The surface this antibody covers on the type IV pilus assembly protein PilZ from Methylococcaceae has two parts: an extended loop near the N-terminus, and a neighbouring, largely hydrophobic patch of loops and strands.

The target sequence: MLEYDEKRNYIRMEIDCDVTYRLAGSDELHHGRCSSISGAGVSFIADRLFDPGKAMEINVIPKNTVTPSMTAFIEVIRSAQQDDGSYEVAATIKSIKGD

The starting Fv: VH: QLQLQESGPGLVKPSETLTLTCTVSGGPVITWFIAWVWIRQPPGKGLEWIGHINPFGSTVYNPSLKSRVTVSVDTSKNQFSLKLNSVAATDTALYYCARHNLPIGKDIFDIWGQGTLVTVSS VL: QSALTQPASVSGSPGQSITISCTGTSSDLGDGKYVSWYQQHPGKAPELMIYKDSERPSGVSDRFSGSKSGNTASLTISGLQAEDEADYYCSSVGDNNRIVFGGGTKLTVL

Here is the predicted structure of the unmutated complex.
Amino acid sequence: MLEYDEKRNYIRMEIDCDVTYRLAGSDELHHGRCSSISGAGVSFIADRLFDPGKAMEINVIPKNTVTPSMTAFIEVIRSAQQDDGSYEVAATIKSIKGD
Amino acid sequence: QLQLQESGPGLVKPSETLTLTCTVSGGPVITWFIAWVWIRQPPGKGLEWIGHINPFGSTVYNPSLKSRVTVSVDTSKNQFSLKLNSVAATDTALYYCARHNLPIGKDIFDIWGQGTLVTVSS
Amino acid sequence: QSALTQPASVSGSPGQSITISCTGTSSDLGDGKYVSWYQQHPGKAPELMIYKDSERPSGVSDRFSGSKSGNTASLTISGLQAEDEADYYCSSVGDNNRIVFGGGTKLTVL
């Protein structure tokens, strides 16, 4: 299991959100899921592994109609395949669009 | 400038339910990287965290109070609320609402309401 | 019972330095966990003095400093002044997103 940001005892926002993401320099949009986010980073389920240092744009889309979507520019720390075959990506938040 | 103001009854009878509301002004109650928090302070005693709620409705409560506590958000009124069931004299305290700011590793209480005193007495 | 342990009171004379300790378990204040410190004057809401173990917010005097080693955090106030007489609380976020406070320390300036 990834231990992203668990050494930093931030209050984590437990969420159930769809995400879309793309690598910097690519127009290919990918889909995933995010269940947890903190002020320092995000962990999400992706469709593949990504190398550390990859820059991405992620859009976190809440299921409810009152919470606005959030777009962040992130950098991959690590990724790993989970027991169920999905890929978990941990990334730092470099900036938040519109912040 | 964002401000928080507690409101609710100053006197509650034992076994009744205490309901307090915190009005958020100067910014929306739905904001990323924020937790809305209730804290209390019995007279002459220290601060006690009651619970908090994130903008997505996820709550965390002090285990000693968990069976009696509900925290909720009302986006239409830009408020969040505390409900404490079955109050007793030991629930007499000054009640604060506060903002817990999470971005970039802060994890701090950066904005507090002025507090509202609640007395539990028959 | 407070999750973080502070002395009930400390005292010092004007111009002296004092230190307030804050001790917790690894799960409450161990490695990777930040401490913050709050000052509370009578009848007022607490105010943030130190965050991220040692950072001062804008407007807080450099007479206030913080540190953390192991499971113990410290708030040091140098050049004590009468206005420093207040209650002081440490706080952290423990496991499972639980916020914890120390029991508070009453500082008396003699």

All structures and binding outcomes here are computed predictions, not measurements. Numbering is sequential along each chain. Binder residues are marked VH or VL, and unmarked residues belong to the target. Each mutant is compared with the baseline, the best design so far.

Does VH p.Ala35Val with VL p.Tyr34Phe favour binding or disfavour it? VH Ala35, in CDR-H1, has no steady contact, while VL Tyr34, in CDR-L1, lies against Arg8 and Tyr10 and hydrogen-bonds to Arg8.

Result: The prediction favours it, and this pair becomes the baseline. VL Phe34 keeps both neighbours without the hydrogen bond, VH Val35 grazes Ile11, and VH Ser58 now meets Glu14. The extra hydrophobic bulk near Ile11 may help.

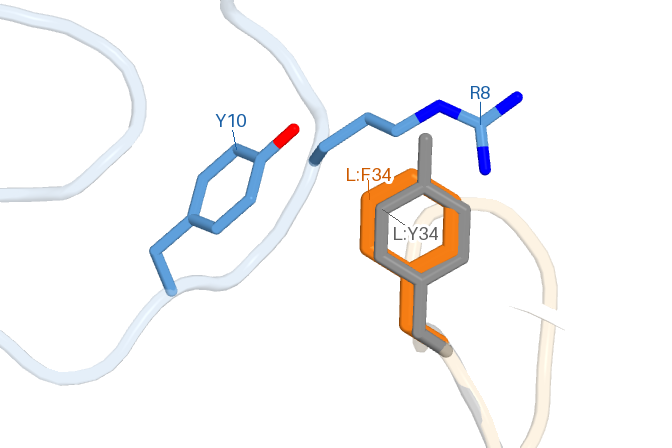
VL p.Tyr34Phe beside Arg8 and Tyr10, with the old side chain gray, the new one orange and target residues blue. Dashes in these pictures mark polar contacts in a single prediction; some don't hold up in repeat predictions, and the text doesn't count them.

Is the mutant carrying VH p.Gly105Trp and VL p.Asn97Ile going to bind worse? VH Gly105, in CDR-H3, brushes Tyr10 and Gly39. VL Asn97, in CDR-L3, touches Ile11 and Arg12 and hydrogen-bonds to the Arg12 backbone.

Result: Yes, predicted binding is worse. No reliable pose emerges, so crowding by tryptophan and loss of the asparagine's bond are only guesses.

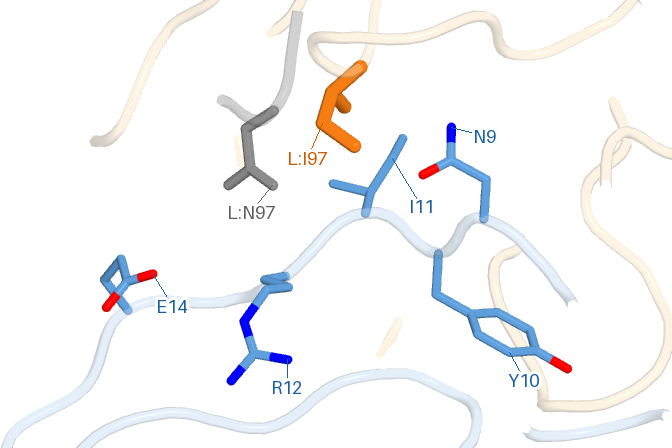
VL p.Asn97Ile with Asn9, Tyr10, Ile11, Arg12 and Glu14.

How would VH p.Ile104Val change the interaction? This CDR-H3 isoleucine only skims Gly39.

Result: It likely wouldn't change it, as modelled. Valine skims Gly39 and Ala40, suggesting that the missing methyl group contributes little.

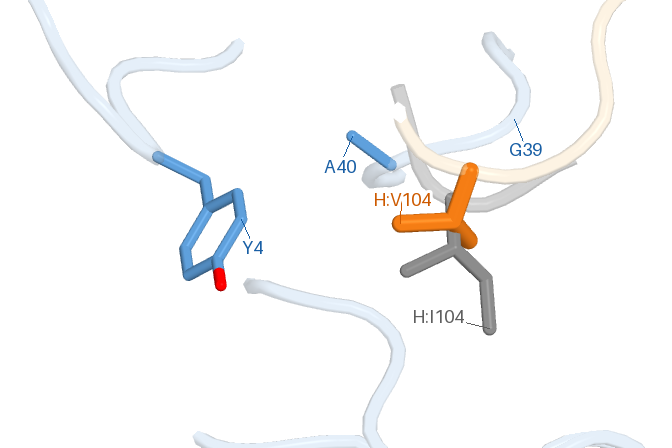
VH p.Ile104Val with Tyr4, Gly39 and Ala40.

Up, down, or flat: binding after VH p.Ile34Met and VL p.Asp95Trp? The original residues make glancing contact with Met13 and Asn9, respectively.

Result: Flat, by prediction. The methionine still hardly reaches Met13, and the tryptophan finds no lasting partner. Both positions seem peripheral, and contacts gained elsewhere bring no clear benefit.

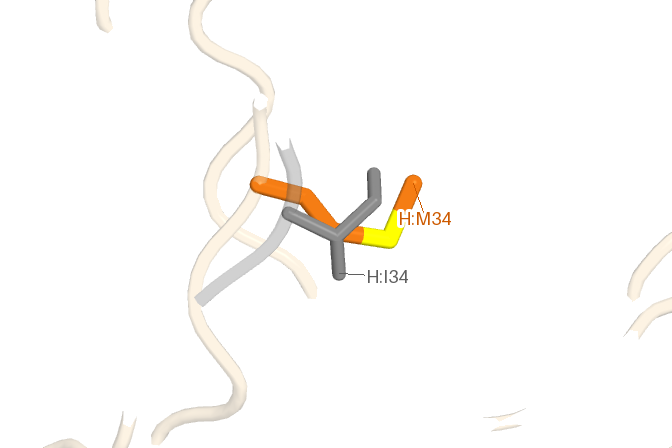
VH p.Ile34Met, with no target residue close enough to draw.

Does VL p.Phe34Tyr make this a weaker binder? The phenylalanine rests against Arg8 and Tyr10.

Result: No, computed binding is about unchanged. The restored tyrosine rests on Tyr10 without regaining its Arg8 bond. The hydroxyl appears dispensable, which points to VH Val35 as the source of the first mutant's gain.

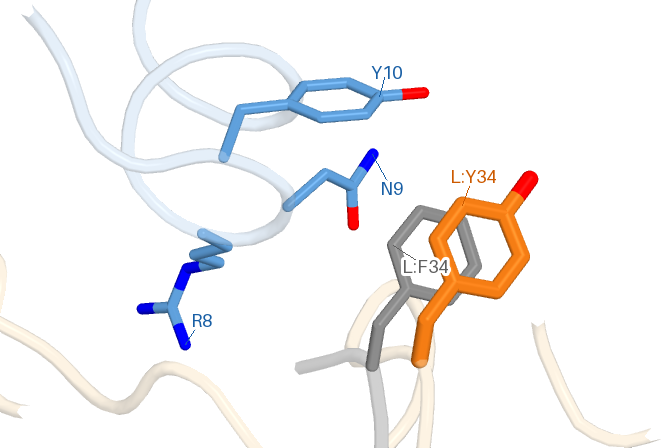
VL p.Phe34Tyr with Arg8, Asn9 and Tyr10.

Would dropping VH p.Ser58Ala from the panel mean missing a better binder? This CDR-H2 serine sits against Glu14.

Result: No, it is expected to bind about the same. Alanine keeps the contact, which apparently needs no hydroxyl.

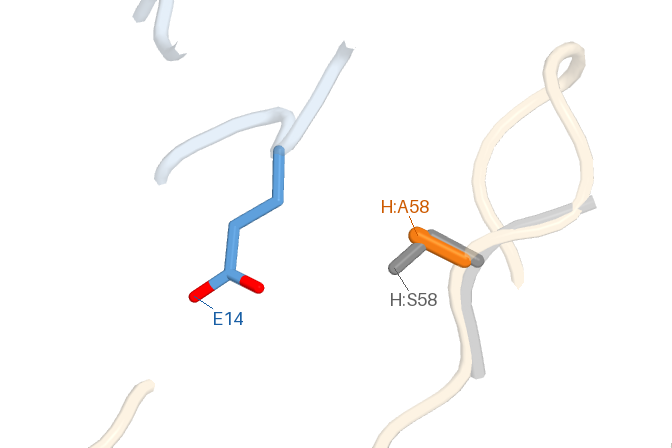
VH p.Ser58Ala beside Glu14.

Does VH p.Asn54Ile with VH p.Gly105Leu favour binding or disfavour it? VH Asn54, in CDR-H2, touches Met13 and hydrogen-bonds to the Glu14 backbone, while VH Gly105 brushes Tyr10 and Gly39.

Result: The prediction disfavours it. The isoleucine reaches Ile11 and Met13 but cannot make that side-chain bond, and the leucine has no steady contact. VH Asp107 also loses its bond to the Ile11 backbone. Lost polar anchoring may outweigh the new packing, though either substitution could be responsible.

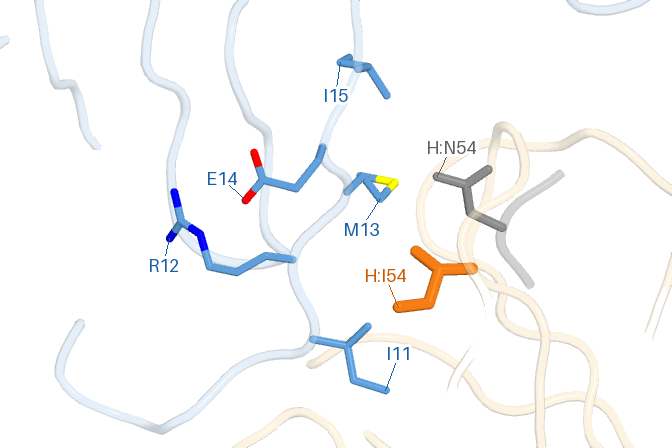
VH p.Asn54Ile with the target stretch from Ile11 to Ile15.

Is the VH p.Phe56Asn mutant going to bind worse? This CDR-H2 ring covers Met13, Ile15 and Thr67.

Result: Yes, worse in the model. Asparagine contacts Ile11 instead, and the bonds from VH Asn54 and VH Asp107 to the target backbone disappear. A small polar group probably cannot replace a ring on this hydrophobic patch.

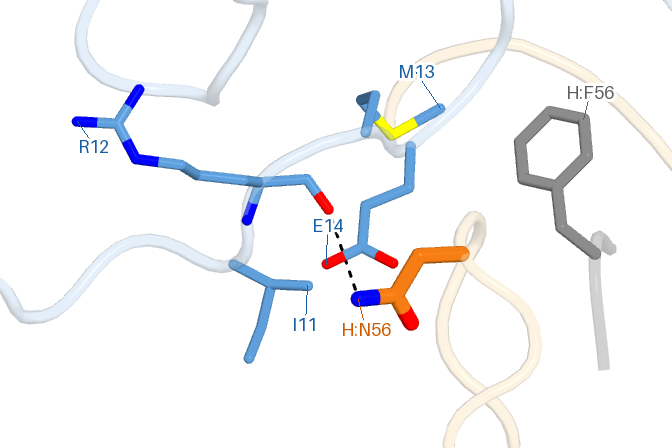
VH p.Phe56Asn with Ile11 through Glu14, the old binder laid onto the new pose.

How would VH p.Ile34Phe with VL p.Val93Tyr change the interaction? VH Ile34 grazes Met13. VL Val93, in CDR-L3, touches Ile11 and hydrogen-bonds through its backbone to Asn9.

Result: It is predicted to weaken it. Both rings keep those contacts, but VH Phe33 loses Ile93 and VH Asp107 loses its Ile11 bond. The added bulk may nudge the interface out of register.

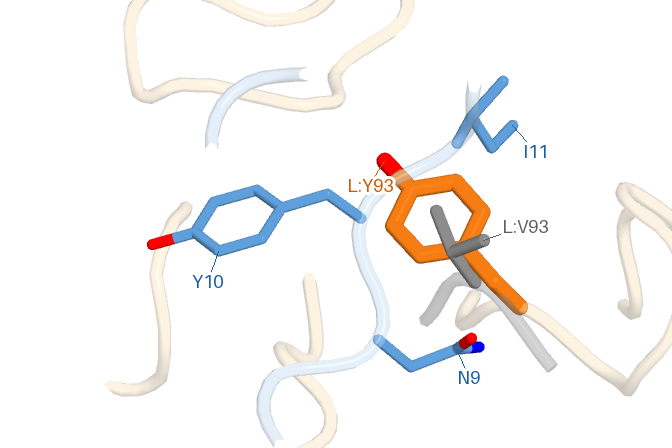
VL p.Val93Tyr with Asn9, Tyr10 and Ile11.

Up, down, or flat: binding after VH p.His100Trp and VL p.Val93Trp? VH His100, in CDR-H3, and VL Val93 both press against Ile11.

Result: Down, as computed. VH Trp100 makes no stable contact, and VL Trp93 keeps Ile11 but loses the backbone bond to Asn9. VH Asp107 again loses its Ile11 bond. Two tryptophans may be more than this space can hold.

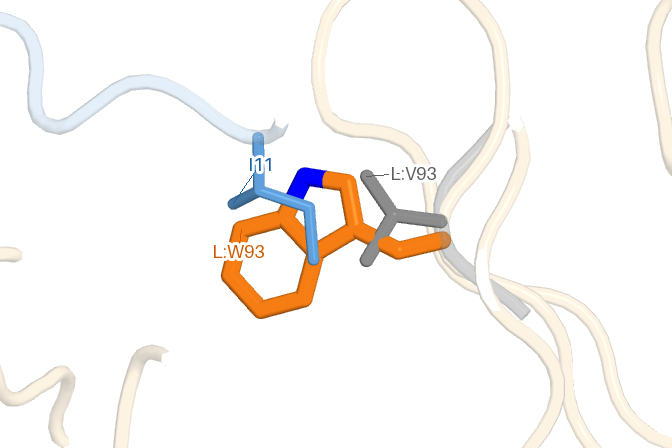
VL p.Val93Trp beside Ile11, the old binder laid onto the new pose.

Does VH p.Ile104Gly make this a weaker binder? The isoleucine has just its faint contact with Gly39.

Result: No, a far stronger one by prediction, and the new baseline. VH Gly104 forms a backbone-to-backbone hydrogen bond with Gly39, although VH Trp32 loses Met13. Since valine makes little difference here, the gain plausibly comes from removing the branched side chain entirely, freeing the loop to settle against the target.

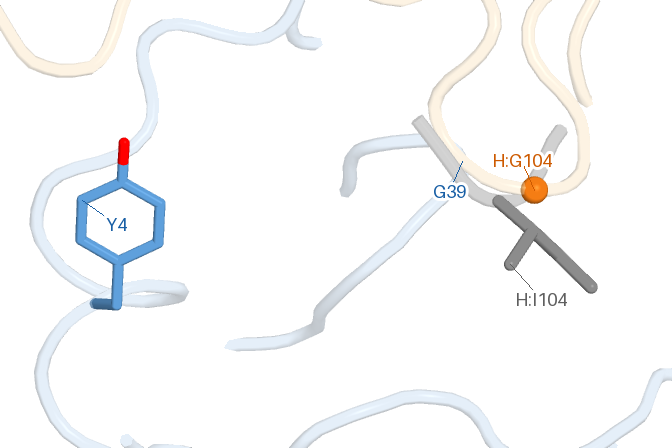
VH p.Ile104Gly with Tyr4 and Gly39.

Would dropping the pair VL p.Val93Leu and VL p.Asn97Phe mean missing a better binder? Both original residues touch Ile11, with the valine's backbone bonding to Asn9 and the asparagine bonding to the Arg12 backbone.

Result: No, predicted binding declines sharply. Leucine spreads across Asn9 to Ile11 and phenylalanine across Tyr10 to Arg12, but the Arg12 bond is gone, as is the bond from VH Asn54 to Glu14. More packing seems a poor trade for these bonds, though neither substitution is tested alone.

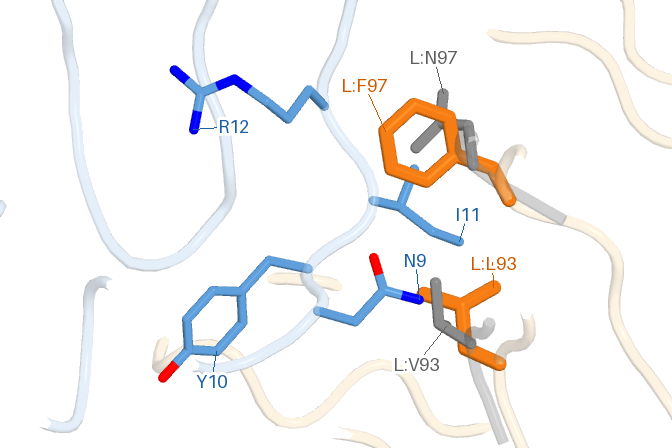
VL p.Val93Leu and VL p.Asn97Phe with Asn9 through Arg12.

Does VL p.Gly32Asp favour binding or disfavour it? This CDR-L1 glycine shares a backbone-to-backbone hydrogen bond with Asn9.

Result: Neither, the prediction suggests. Aspartate keeps the bond, presumably because it depends only on main-chain atoms.

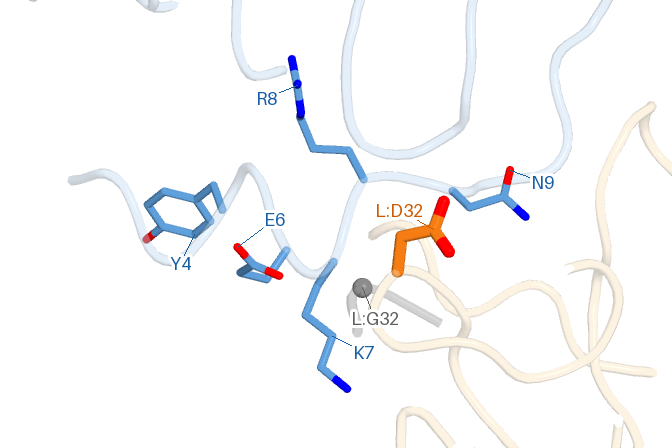
VL p.Gly32Asp with Tyr4 and Glu6 through Asn9.

Is the mutant carrying VH p.Val35Phe and VH p.His100Phe going to bind worse? The valine only just reaches Ile11 and Met13, and the histidine sits against Ile11.

Result: No, it is predicted to bind better, and both substitutions join the baseline. VH Phe35 lies along Ile11, Arg12 and Met13, while VH Phe100 keeps Ile11. VH Trp32 and VH Pro55 pick up Met13, and VH Phe56 gains Pro62. Fuller hydrophobic packing is the likely reason, with the credit belonging to the pair.

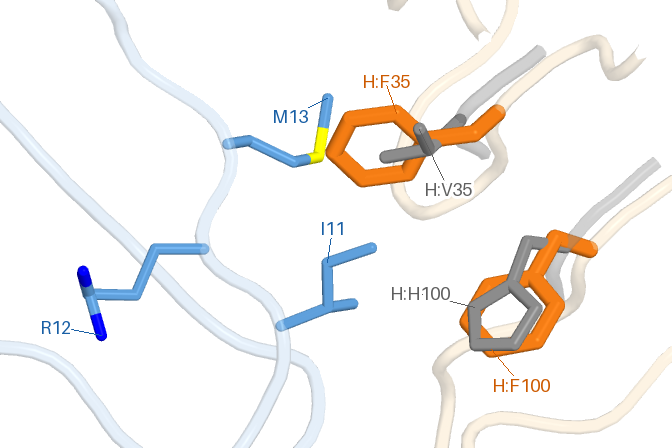
VH p.Val35Phe and VH p.His100Phe with Ile11, Arg12 and Met13.

How would VH p.Phe35Ser with VH p.Phe56Trp change the interaction? The first ring spans Ile11 to Met13, and the second covers Met13, Ile15, Pro62 and Thr67.

Result: It would weaken it, as modelled. Serine has no steady contact, tryptophan misses Pro62, and VH His52 and VL Ile99 lose Ile11. The packing around Ile11 probably loosens, though the tryptophan may share the blame.

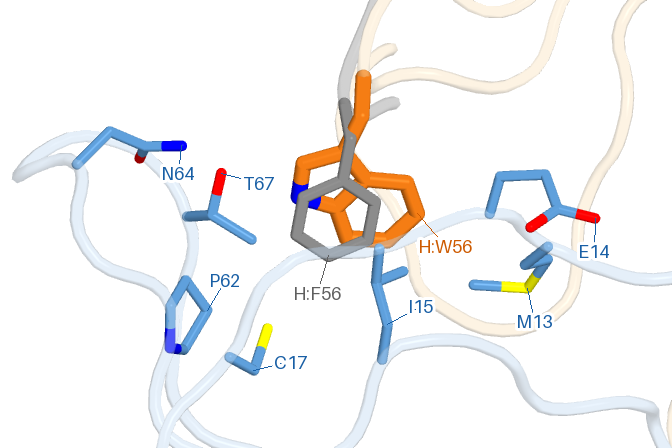
VH p.Phe56Trp with target residues including Met13, Ile15, Pro62 and Thr67.

Up, down, or flat: binding after VL p.Phe34Tyr on this baseline? The phenylalanine still rests against Arg8 and Tyr10.

Result: Flat in the prediction, so phenylalanine stays. Tyrosine keeps both contacts, again suggesting that the hydroxyl adds little.

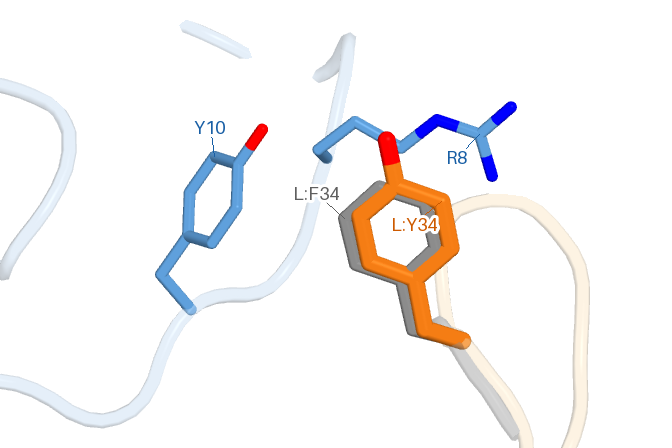
VL p.Phe34Tyr beside Arg8 and Tyr10.

The best design overall carries VH p.Ala35Phe, VH p.His100Phe, VH p.Ile104Gly and VL p.Tyr34Phe. It is predicted to bind far better than the start, with a confidently modelled interface.

Its sequence: VH: QLQLQESGPGLVKPSETLTLTCTVSGGPVITWFIFWVWIRQPPGKGLEWIGHINPFGSTVYNPSLKSRVTVSVDTSKNQFSLKLNSVAATDTALYYCARFNLPGGKDIFDIWGQGTLVTVSS VL: QSALTQPASVSGSPGQSITISCTGTSSDLGDGKFVSWYQQHPGKAPELMIYKDSERPSGVSDRFSGSKSGNTASLTISGLQAEDEADYYCSSVGDNNRIVFGGGTKLTVL

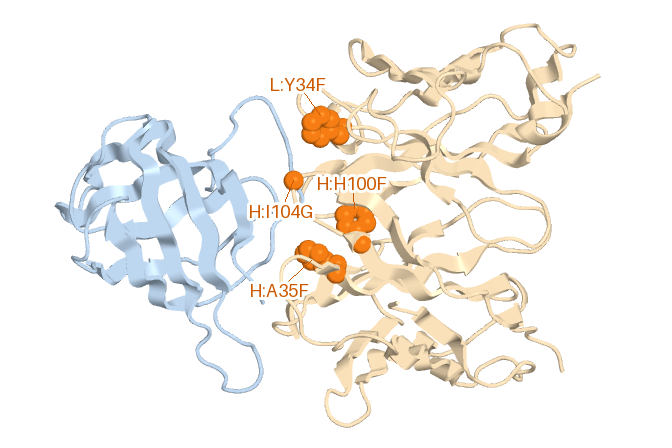
The final complex, with the target pale blue, the binder pale orange and side chains that differ from the start as orange spheres.

For this target, the predictions favour well-fitted hydrophobic side chains around Ile11 and Met13: phenylalanines at VH 35, 56 and 100, with a compact valine at VL 93. VH Trp32 and VH Phe33, never varied here, cover the adjoining patch around Met70, and either phenylalanine or tyrosine serves at VL 34.

They also favour hydrogen bonds to the target's backbone, from VH Asn54 to Glu14, VH Asp107 to Ile11, VL Asn97 to Arg12, and a glycine at VH 104 to Gly39. They argue against a small polar residue at VH 56. On the evidence of paired substitutions, it is also best to avoid serine at VH 35, bulky residues at VH 105 or VL 93, tryptophan at VH 100, and hydrophobic replacements for the two bonding asparagines.